# Mutating a nanobody against a DUF6292 domain

The surface covered by the starting nanobody lay on a DUF6292 domain-containing protein from Pseudonocardiaceae. It consisted mainly of β-strands and adjoining loops, with exposed leucines bordered by polar and positively charged side chains. All structures and binding outcomes described here were predicted by computation, and none was measured.

Target sequence: MLLSGPDRLTTESVHEDPLLLRRALAGYVRAVADAVGVSEEGTSCEVADTVTAYVALSRRSPRFPGRDLMLLWSSRQGWTLSVETAPAEQPLLVSRLGGDAVPEPALVGRFVTQVVSAPDGGAWTPQPVRPARDHRDLRSRLERCVRPVVKQF

Starting nanobody: QVQLVESGGGLVQAGGSLRLSCTASGYINSNYAMAWYRQAPGKERELVAAIAGDGYTNYADSVKGRFTISRDNTKNTVSLQMDSLKPEDTAVYYCNAGYVSRTDFDFYDFWGQGTQVTVSS

Backbone model:
Amino acid sequence: MLLSGPDRLTTESVHEDPLLLRRALAGYVRAVADAVGVSEEGTSCEVADTVTAYVALSRRSPRFPGRDLMLLWSSRQGWTLSVETAPAEQPLLVSRLGGDAVPEPALVGRFVTQVVSAPDGGAWTPQPVRPARDHRDLRSRLERCVRPVVKQF
Amino acid sequence: QVQLVESGGGLVQAGGSLRLSCTASGYINSNYAMAWYRQAPGKERELVAAIAGDGYTNYADSVKGRFTISRDNTKNTVSLQMDSLKPEDTAVYYCNAGYVSRTDFDFYDFWGQGTQVTVSS
């Protein structure tokens, strides 16, 4: 029987501080909100058993009259564009971005614009998602995308 | 839990037409998005067309005007009408269904086993 003591617990599973991850996520989501023209008040994020974020879009599309659009994000699946529904109902999925789970904020902005503005939903063809391997990798990707925003002068 | 079964593939000459069909068995509702993907030998799988539960459609640029996706929620089916077929449309076509969970915002999806479409010149 191998010793599985402190080295297993201290180096891999608890090395990433949830507060550092939440700060990185909040900065990234703010950069995405800027890219889609939404104030910080229209955003939220959560770091718990899951790592998620939400951006309430300030714009509507003729395709979805009278309905609010939202961006939903999870660390495992990246961004999706959905239509808000009643709390007991699943969101109505419009499109998913695909590719890197933590894409550049400008790419998210282009995704929303193309899907929302085009009569046929645009030419957005998502690739399979590339999720982060763990929370350390996730924080690194988030910080890389928001370094100029985090260092705002 | 959800199983997707494709049909309608086959061999067709360029300029011809095919209609693919996919039936979902098991639990599914109108908030699922359904889609067709394709994968040619040596290439990555790519989206061809998608249809939301409300009927909104989305197409790859390479198939716009030639392909039409439709769904019948009462039969839990999605279809892909493929017209003006070209040799470059040759691929295995996969049916896909998925949804976003309000609880964790994850996208959960299910895939069929695929059906071969071969377009001869």
């Amino acid at each position: 029987m191998l010793l599985s003591g402190p080295d297993r617990l201290t180096t891999e599973s608890v090395h990433e501080d949830p507060l550092l991850l939440r700060r990185a996520l909040a900065g990234y989501v703010r950069a995405v909100a800027d890219a889609v023209g939404v104030s910080e008040e229209g955003t939220s994020c959560e770091v718990a058993d899951t790592v998620t974020a939400y951006v309430a879009l300030s714009r509507r599309s003729p395709r979805f009259p009278g309905r609010d659009l939202m961006l939903l994000w999870s660390s495992r699946q990246g961004w999706t564009l959905s239509v808000e529904t009643a709390p007991a109902e699943q969101p109505l999925l419009v499109s998913r971005l695909g590719g890197d789970a933590v894409p550049e904020p400008a790419l998210v902005g282009r995704f929303v614009t193309q899907v929302v503005s085009a009569p046929d939903g645009g030419a957005w063809t998502p690739q399979p998602v590339r999720p982060a391997r763990d929370h350390r990798d996730l924080r690194s990707r988030l910080e890389r995308c928001v370094r100029p925003v985090v260092k705002q002068f | 839990q959800v199983q997707l079964v494709e049909s309608g593939g086959g061999l067709v000459q360029a300029g011809g037409s095919l209609r693919l069909s996919c039936t979902a068995s098991g639990y599914i509702n109108s908030n699922y998005a359904m889609a067709w993907y394709r994968q040619a030998p040596g290439k990555e799988r790519e989206l061809v067309a998608a249809i939301a539960g409300d009927g909104y459609t989305n197409y790859a640029d390479s198939v716009k005007g030639r392909f039409t996706i439709s769904r019948d929620n009462t039969k839990n089916t999605v279809s892909l009408q493929m017209d003006s077929l070209k040799p470059e449309d040759t691929a295995v076509y996969y049916c896909n269904a998925g949804y976003v969970s309000r609880t964790d915002f994850d996208f959960y999806d299910f895939w069929g086993q695929g059906t071969q479409v071969t377009v001869s010149s």

Residues are numbered sequentially along each chain, without an antibody scheme, and belong to the binder unless marked as the target's. In the starting model, CDR3 supplied most of the interface. V100 lay against target L72 and L93, R102 hydrogen-bonded to the target loop running from T85 to Q90, and F105 and F107 rested on the strands. D106 and D109 formed salt bridges with target R76 and R96, respectively. Outside CDR3, N31 met target Q90 and Y56 met target F64. Each candidate was made from, and compared with, the best design up to that point, called the template.

## 1. D54N

In the D54N variant, predicted recognition of the target was far poorer than in the template. D54, in CDR2, had made no steady contact, and the variant could not be placed on the target with confidence. The mutation removed a negative charge with little change in shape, but the contacts did not explain so large a loss.

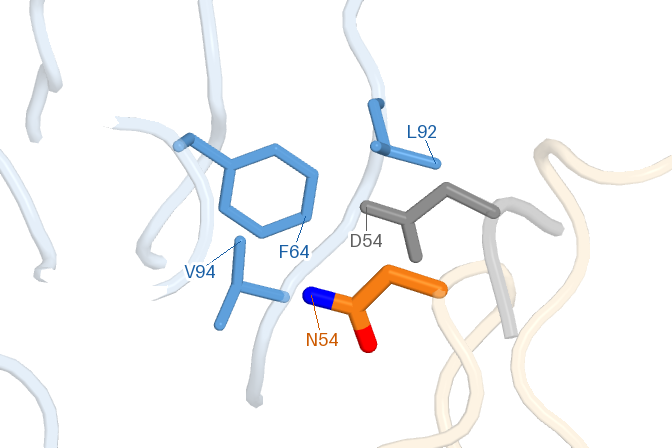
D54N near target F64, L92 and V94, with the old side chain in gray, the new one in orange and target residues in blue. In every panel, a dashed line is a polar contact in that particular model; the text counts only contacts that most of the models share.

## 2. Y56T/D106N

Swapping in Y56T/D106N gave a much weaker predicted binder, with no reliable bound position. Y56T removed the CDR2 ring that had rested on target F64, and D106N neutralized the CDR3 carboxylate paired with target R76. Either loss could have been responsible.

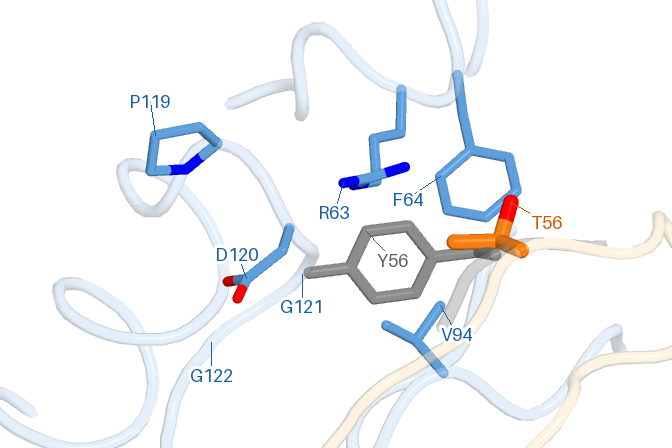
Y56T beside target R63, F64, V94 and the P119–G122 stretch.

## 3. Y59R/Y99N/V100Y/R102I

Computationally, the binder carrying Y59R/Y99N/V100Y/R102I bound far less favorably than the template. No convincing complex emerged. Isoleucine could not reproduce the side-chain hydrogen bonds from R102 to the target loop, and tyrosine may have been too large for the place of V100 on target L72 and L93. Y59 and Y99 had contributed little contact, making them less obvious suspects. The starting design remained the template.

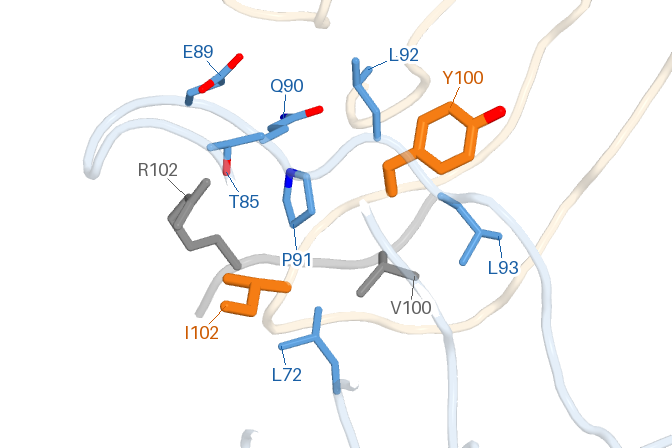
R102I and V100Y with target L72, T85 and E89–L93.

## 4. A33R

In the A33R variant, predicted recognition was greatly improved, and this candidate became the template. The CDR1 alanine had only grazed target L93. Arginine lay against that leucine and hydrogen-bonded to the backbone of target V94, so its aliphatic stem and polar tip both appeared to suit this strand.

Nearby, N31 gained contacts with target P91 and L92 and a main-chain hydrogen bond with target L93. These gains apparently outweighed the loss of the D109 salt bridge and of backbone hydrogen bonds from R102 and F107.

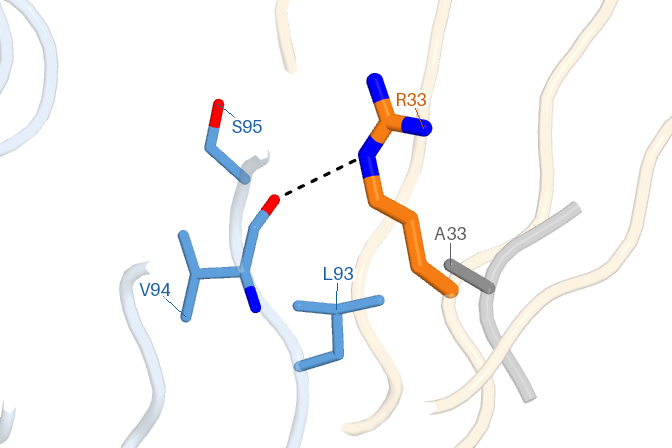
A33R alongside target L93, V94 and S95.

## 5. Y32W/N58Y/Y99F/F107W

With Y32W/N58Y/Y99F/F107W swapped in, the nanobody was predicted to be a much weaker binder. Y58 spread over target G121–A123, W107 reached target T80 and V129, and F99 stayed on target Q90, while W32 found no steady partner. Elsewhere, R33 came close to the like-charged target R96, and N31 lost target P91. Repulsion may have contributed, although no single mutation could be blamed. The added aromatic contact did not make for a better design.

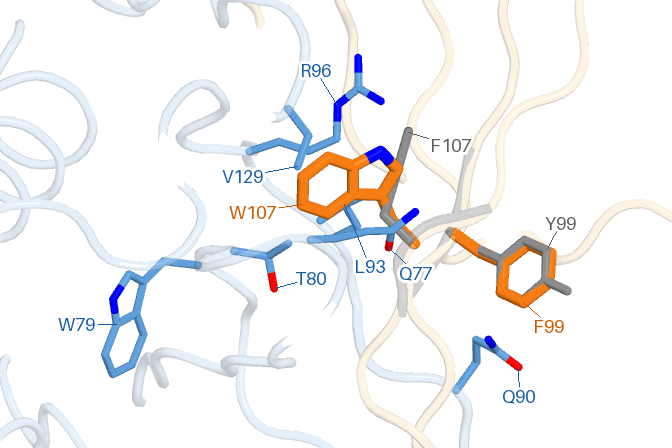
F107W and Y99F with target Q77, T80, Q90, L93, R96 and V129.

## 6. D109E

In the calculations, the binder carrying D109E compared very unfavorably with the template and had no dependable pose. This CDR3 aspartate no longer held a steady target contact, and glutamate kept its charge while adding a methylene group. The contacts left the result unexplained.

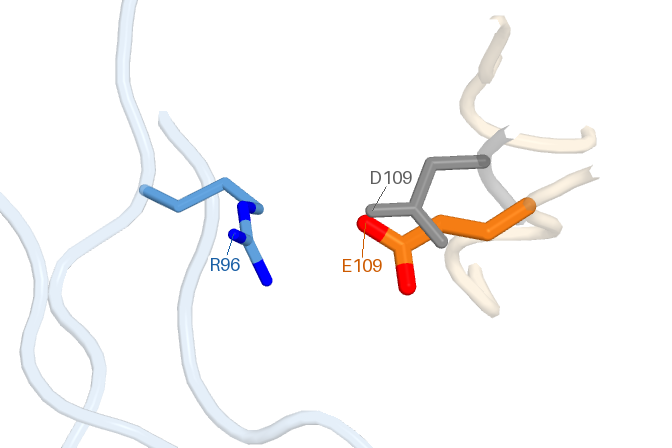
D109E near target R96.

## 7. A52L/N58Q/G98S/D109E

In the A52L/N58Q/G98S/D109E variant, modelled recognition was improved, and all four mutations were carried forward. In CDR2, A52 had scarcely reached the target, whereas leucine settled against the hydrophobic patch of target F64, L92, L93 and V94. Q58 retained the contact with target G121 and, being longer than asparagine, added hydrogen bonds to target S95 and the backbone of target V94. Framework L47 gained a backbone hydrogen bond to target T125, although N31 lost its bond to target L93.

S98 and E109 made only marginal contact, so the CDR2 mutations were the likelier source of the gain, though neither was isolated. D109E, damaging alone, was tolerated in this company.

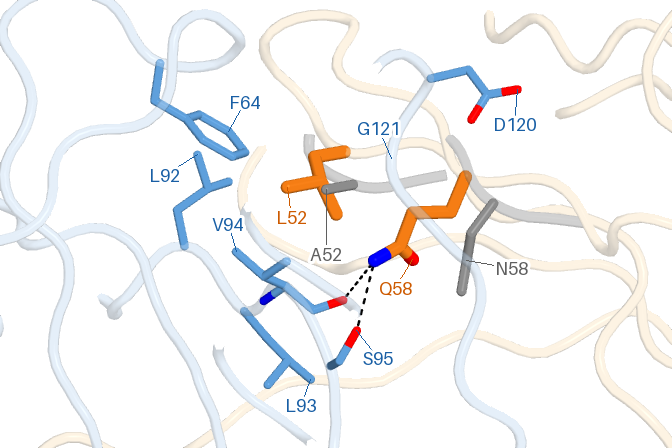
N58Q and A52L with target F64, L92–S95, D120 and G121.

## 8. Y32L/D54Y/Y99I/F107M

Introducing Y32L/D54Y/Y99I/F107M left predicted binding about the same, and the template was kept. Y54 stayed on target L92 while adding contact with target R67 and a hydrogen bond to target E89. I99 still met target Q90, M107 preserved the phenylalanine's contacts except target T80, and L32 had no steady partner. Q58 lost its bond to target S95. Gains and losses may have cancelled, and rings at 99 and 107 seemed dispensable here.

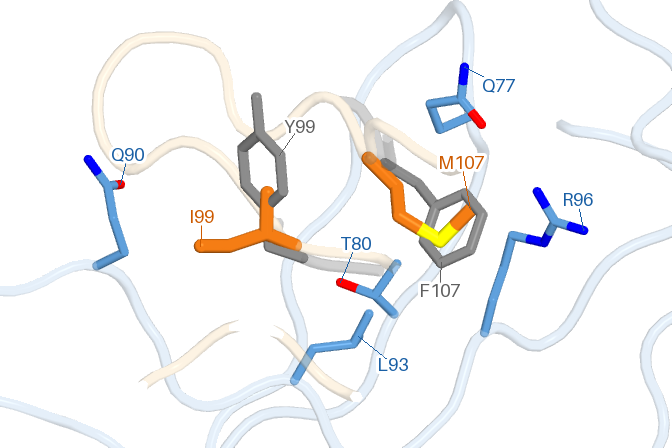
F107M and Y99I with target Q77, T80, Q90, L93 and R96.

## 9. L52F

Computationally, the binder carrying L52F bound much less favorably than the template. Phenylalanine kept target L93 and V94 but exchanged target F64 and L92 for target R63. R33 lost its hydrogen bond to target V94, and L47 parted from target T125. Since both side chains were hydrophobic, shape was the probable difficulty: the larger, rigid ring seemed to unsettle the surrounding interface.

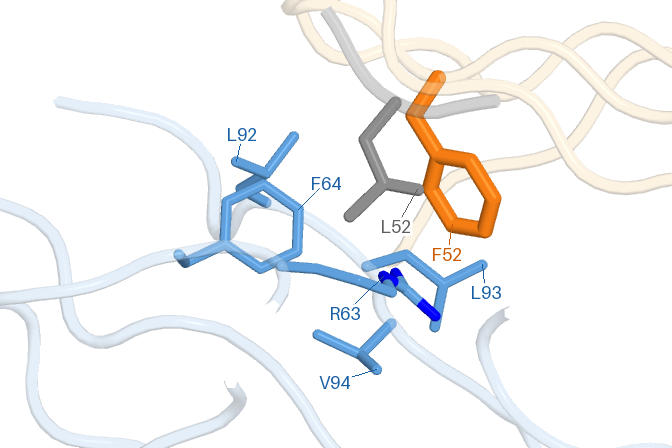
L52F beside target R63, F64 and L92–V94.

## 10. L52V/T57N/V100T/D106W

In the L52V/T57N/V100T/D106W variant, computed recognition was far poorer. V52 touched the same target residues as leucine, and position 57 remained peripheral. The clearer changes were in CDR3, where the more polar T100 only skimmed target L72, P91 and L93, on which valine had rested. W106 remained against target R76 and Q77 but gave up the salt bridge and the hydrogen bond to target S74. Both changes were plausible causes.

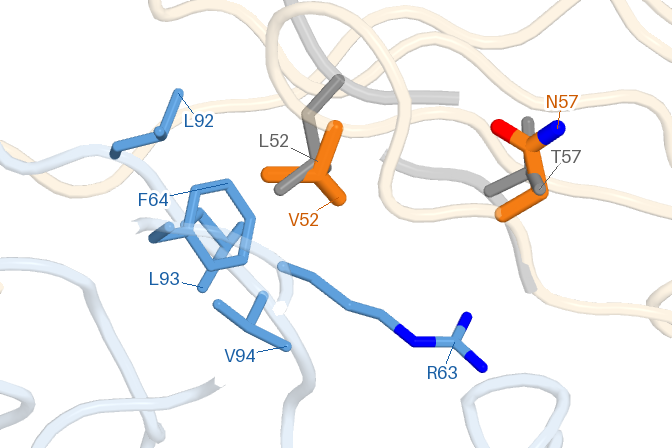
L52V and T57N with target R63, F64 and L92–V94.

## 11. Y32L/R33Q/S98N/Y99K

Swapping in Y32L/R33Q/S98N/Y99K produced a far weaker binder by prediction, and its placement was uncertain. R33Q shortened the side chain that had spanned target L93 and the backbone of target V94, while Y99K put a charge where a ring had met target Q90. Positions 32 and 98 had been marginal. Given the effect of A33R alone, losing the arginine was the leading explanation.

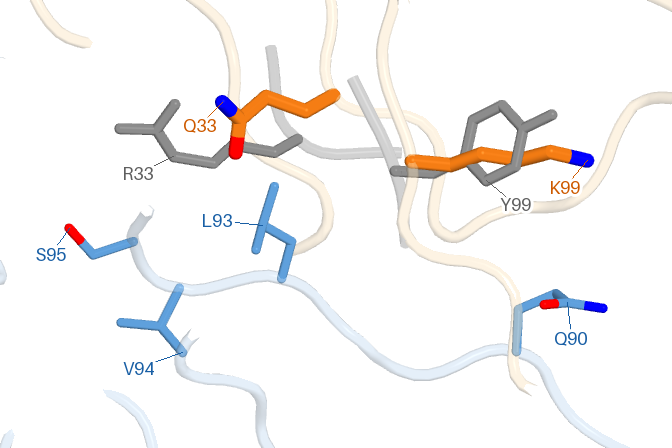
R33Q and Y99K with target Q90 and L93–S95.

## 12. R33V/Q58F

As modelled, the binder carrying R33V/Q58F bound far less favorably, again without a trustworthy pose. Both original side chains had hydrogen-bonded to the backbone of target V94, which neither replacement side chain could do. This suggested that the strand needed polar partners as well as hydrophobic cover.

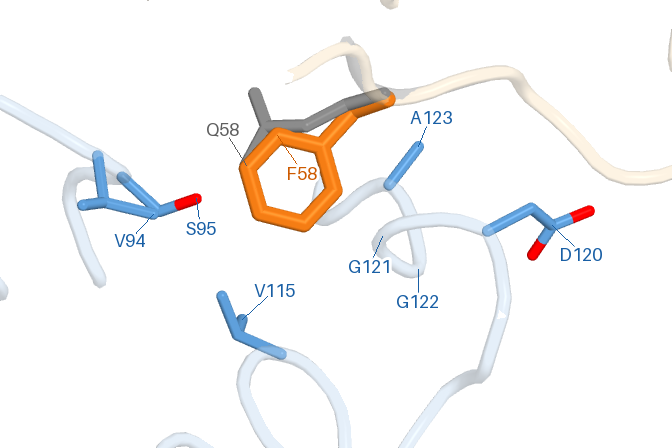
Q58F, with the variant laid onto the template's pose, near target V94, S95, V115 and D120–A123.

## 13. N29D

In the N29D variant, predicted recognition was about equal to that of the template, which was retained. The CDR1 asparagine had merely brushed target Q90, and aspartate made no steady contact. The added charge apparently mattered little at this edge of the interface.

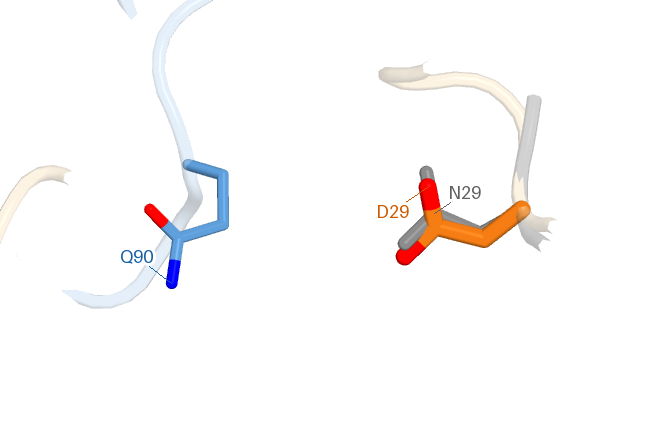
N29D near target Q90.

## 14. Y59H/F107L

With Y59H/F107L swapped in, the nanobody was expected to bind much like the template, and neither mutation was kept. Position 59 stayed at the margin, near target A123. L107 held target Q77 and R96 but lost target T80 and L93, while F105 gained target W73. As with methionine, a nonaromatic hydrophobic side chain seemed adequate at 107.

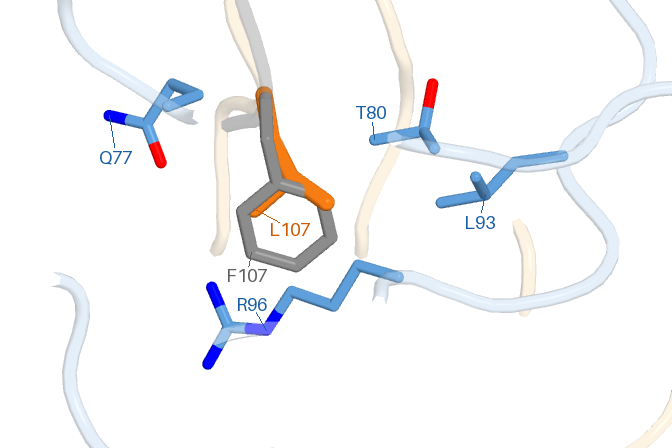
F107L with target Q77, T80, L93 and R96.

## 15. Y32S/Y59I

Computationally, the binder carrying Y32S/Y59I bound more favorably, and it became the template. The bulky CDR1 tyrosine had hardly touched target Q90, whereas serine hydrogen-bonded to it. N29 also closed on target Q90, N31 recovered its main-chain bond with target L93, and Y56 gained a hydrogen bond to target R63. I59 remained peripheral. A small polar residue at 32 may have let CDR1 sit closer, although the two mutations were not tested separately.

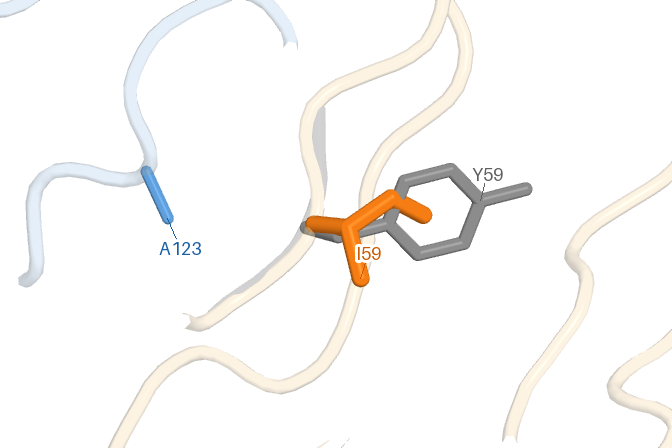
Y59I near target A123.

## 16. S32I/D54I

In the S32I/D54I variant, predicted recognition was poorer than in the template. S32I removed the hydrogen bond to target Q90. N29 and N31 also left that glutamine, and N31 lost its bond with target L93. I54 still touched target L92 but could not keep the salt bridge that D54 had by then formed with target R67. The loss of either polar interaction could have accounted for the decline.

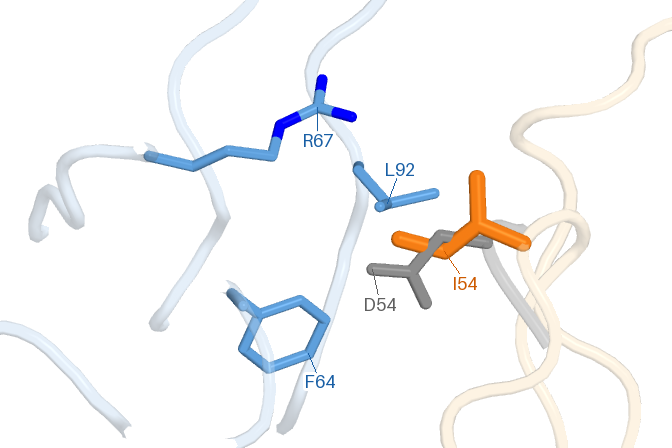
D54I with target F64, R67 and L92.

## 17. Y56K/I59L/Y99F/F105D

Introducing Y56K/I59L/Y99F/F105D gave predicted binding similar to that of the template, which stayed in place. K56 lay along target R63 and F64, as tyrosine had, and hydrogen-bonded to the backbone of the former. L59 and F99 changed little. D105 kept target L72 but lost target T52 and A53. New interactions, including hydrogen bonds from N31 to target E89 and from the T57 backbone to target R63, may have compensated.

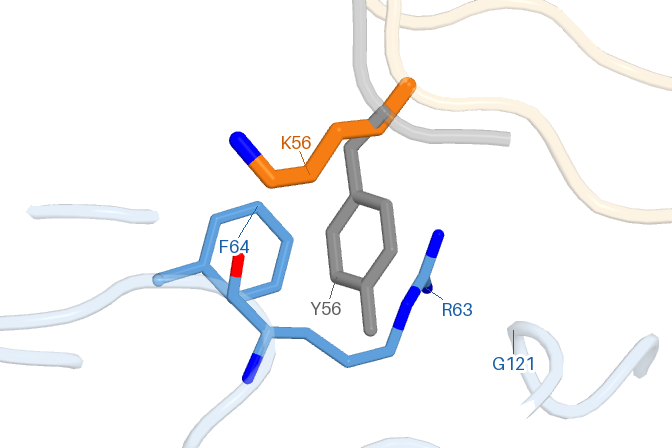
Y56K with target R63, F64 and G121.

## 18. L52G/Y56R/Y99W/V100S

In the calculations, the binder carrying L52G/Y56R/Y99W/V100S bound far less favorably than the template. Glycine lost the leucine's hold on target F64, L92 and V94, serine gave up the valine's packing on target T80 and L93, and W99 left target Q90. S32 also lost its hydrogen bond. R56 made the same contacts as the tolerated lysine, which pointed toward the loss of hydrophobic bulk at 52 and 100 as the likelier cause.

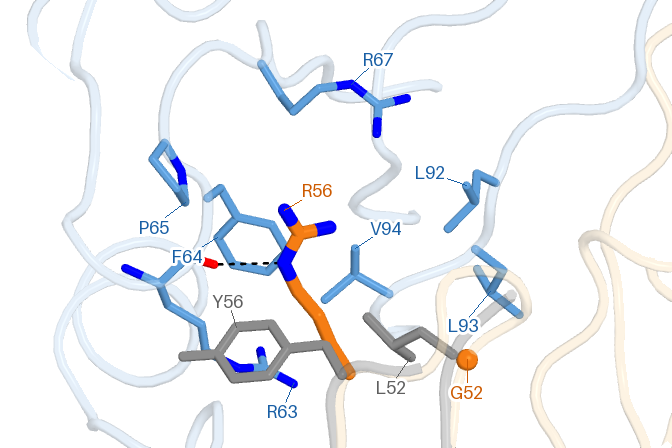
Y56R and L52G with target R63, F64, R67 and L92–V94.

## The resulting design and the preferences of the target

The best design was candidate 15, which carried Y32S/A33R/A52L/N58Q/Y59I/G98S/D109E. It had a confidently modelled interface and was predicted to bind far better than the starting nanobody.

Final sequence: QVQLVESGGGLVQAGGSLRLSCTASGYINSNSRMAWYRQAPGKERELVAAILGDGYTQIADSVKGRFTISRDNTKNTVSLQMDSLKPEDTAVYYCNASYVSRTDFDFYEFWGQGTQVTVSS

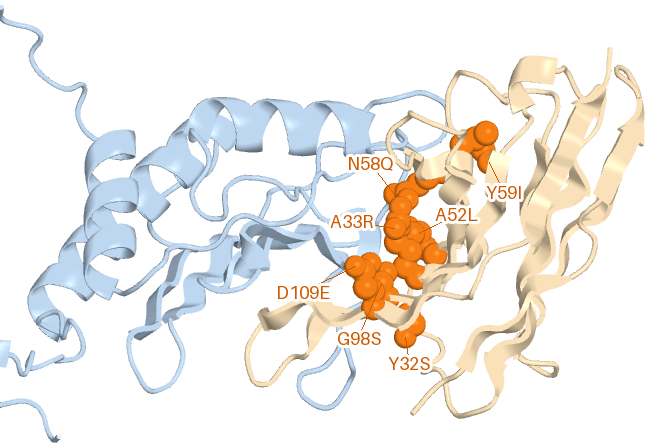
The final complex, with the target in pale blue, the binder in pale orange and the side chains that differ from the start as orange spheres.

The predictions favored a binder that engaged both the side chains and the backbone of the target's L92–S95 strand. Arginine at 33 had the clearest support. Position 52 suited a medium-sized aliphatic residue, with leucine much preferred to phenylalanine. Evidence from combined mutations also favored glutamine at 58 to reach the strand's backbone, serine at 32 to bond with target Q90, and valine at 100 to cover target L93.

Around this core, the favored designs kept R102 against the target's T85–E89 loop, and D54 and D106 opposite target R67 and R76. Some latitude appeared at 29, 59, 99 and 105, while 56 accepted lysine and 107 accepted methionine or leucine, each alongside other mutations. The predictions argued against replacing R33, putting a ring at 52 or removing its side chain, making 100 polar, neutralizing D106, and adding aromatic bulk merely to enlarge the contact. They also warned against assuming that a conservative mutation was safe because the residue made no steady contact, as D54N and D109E each showed when made alone.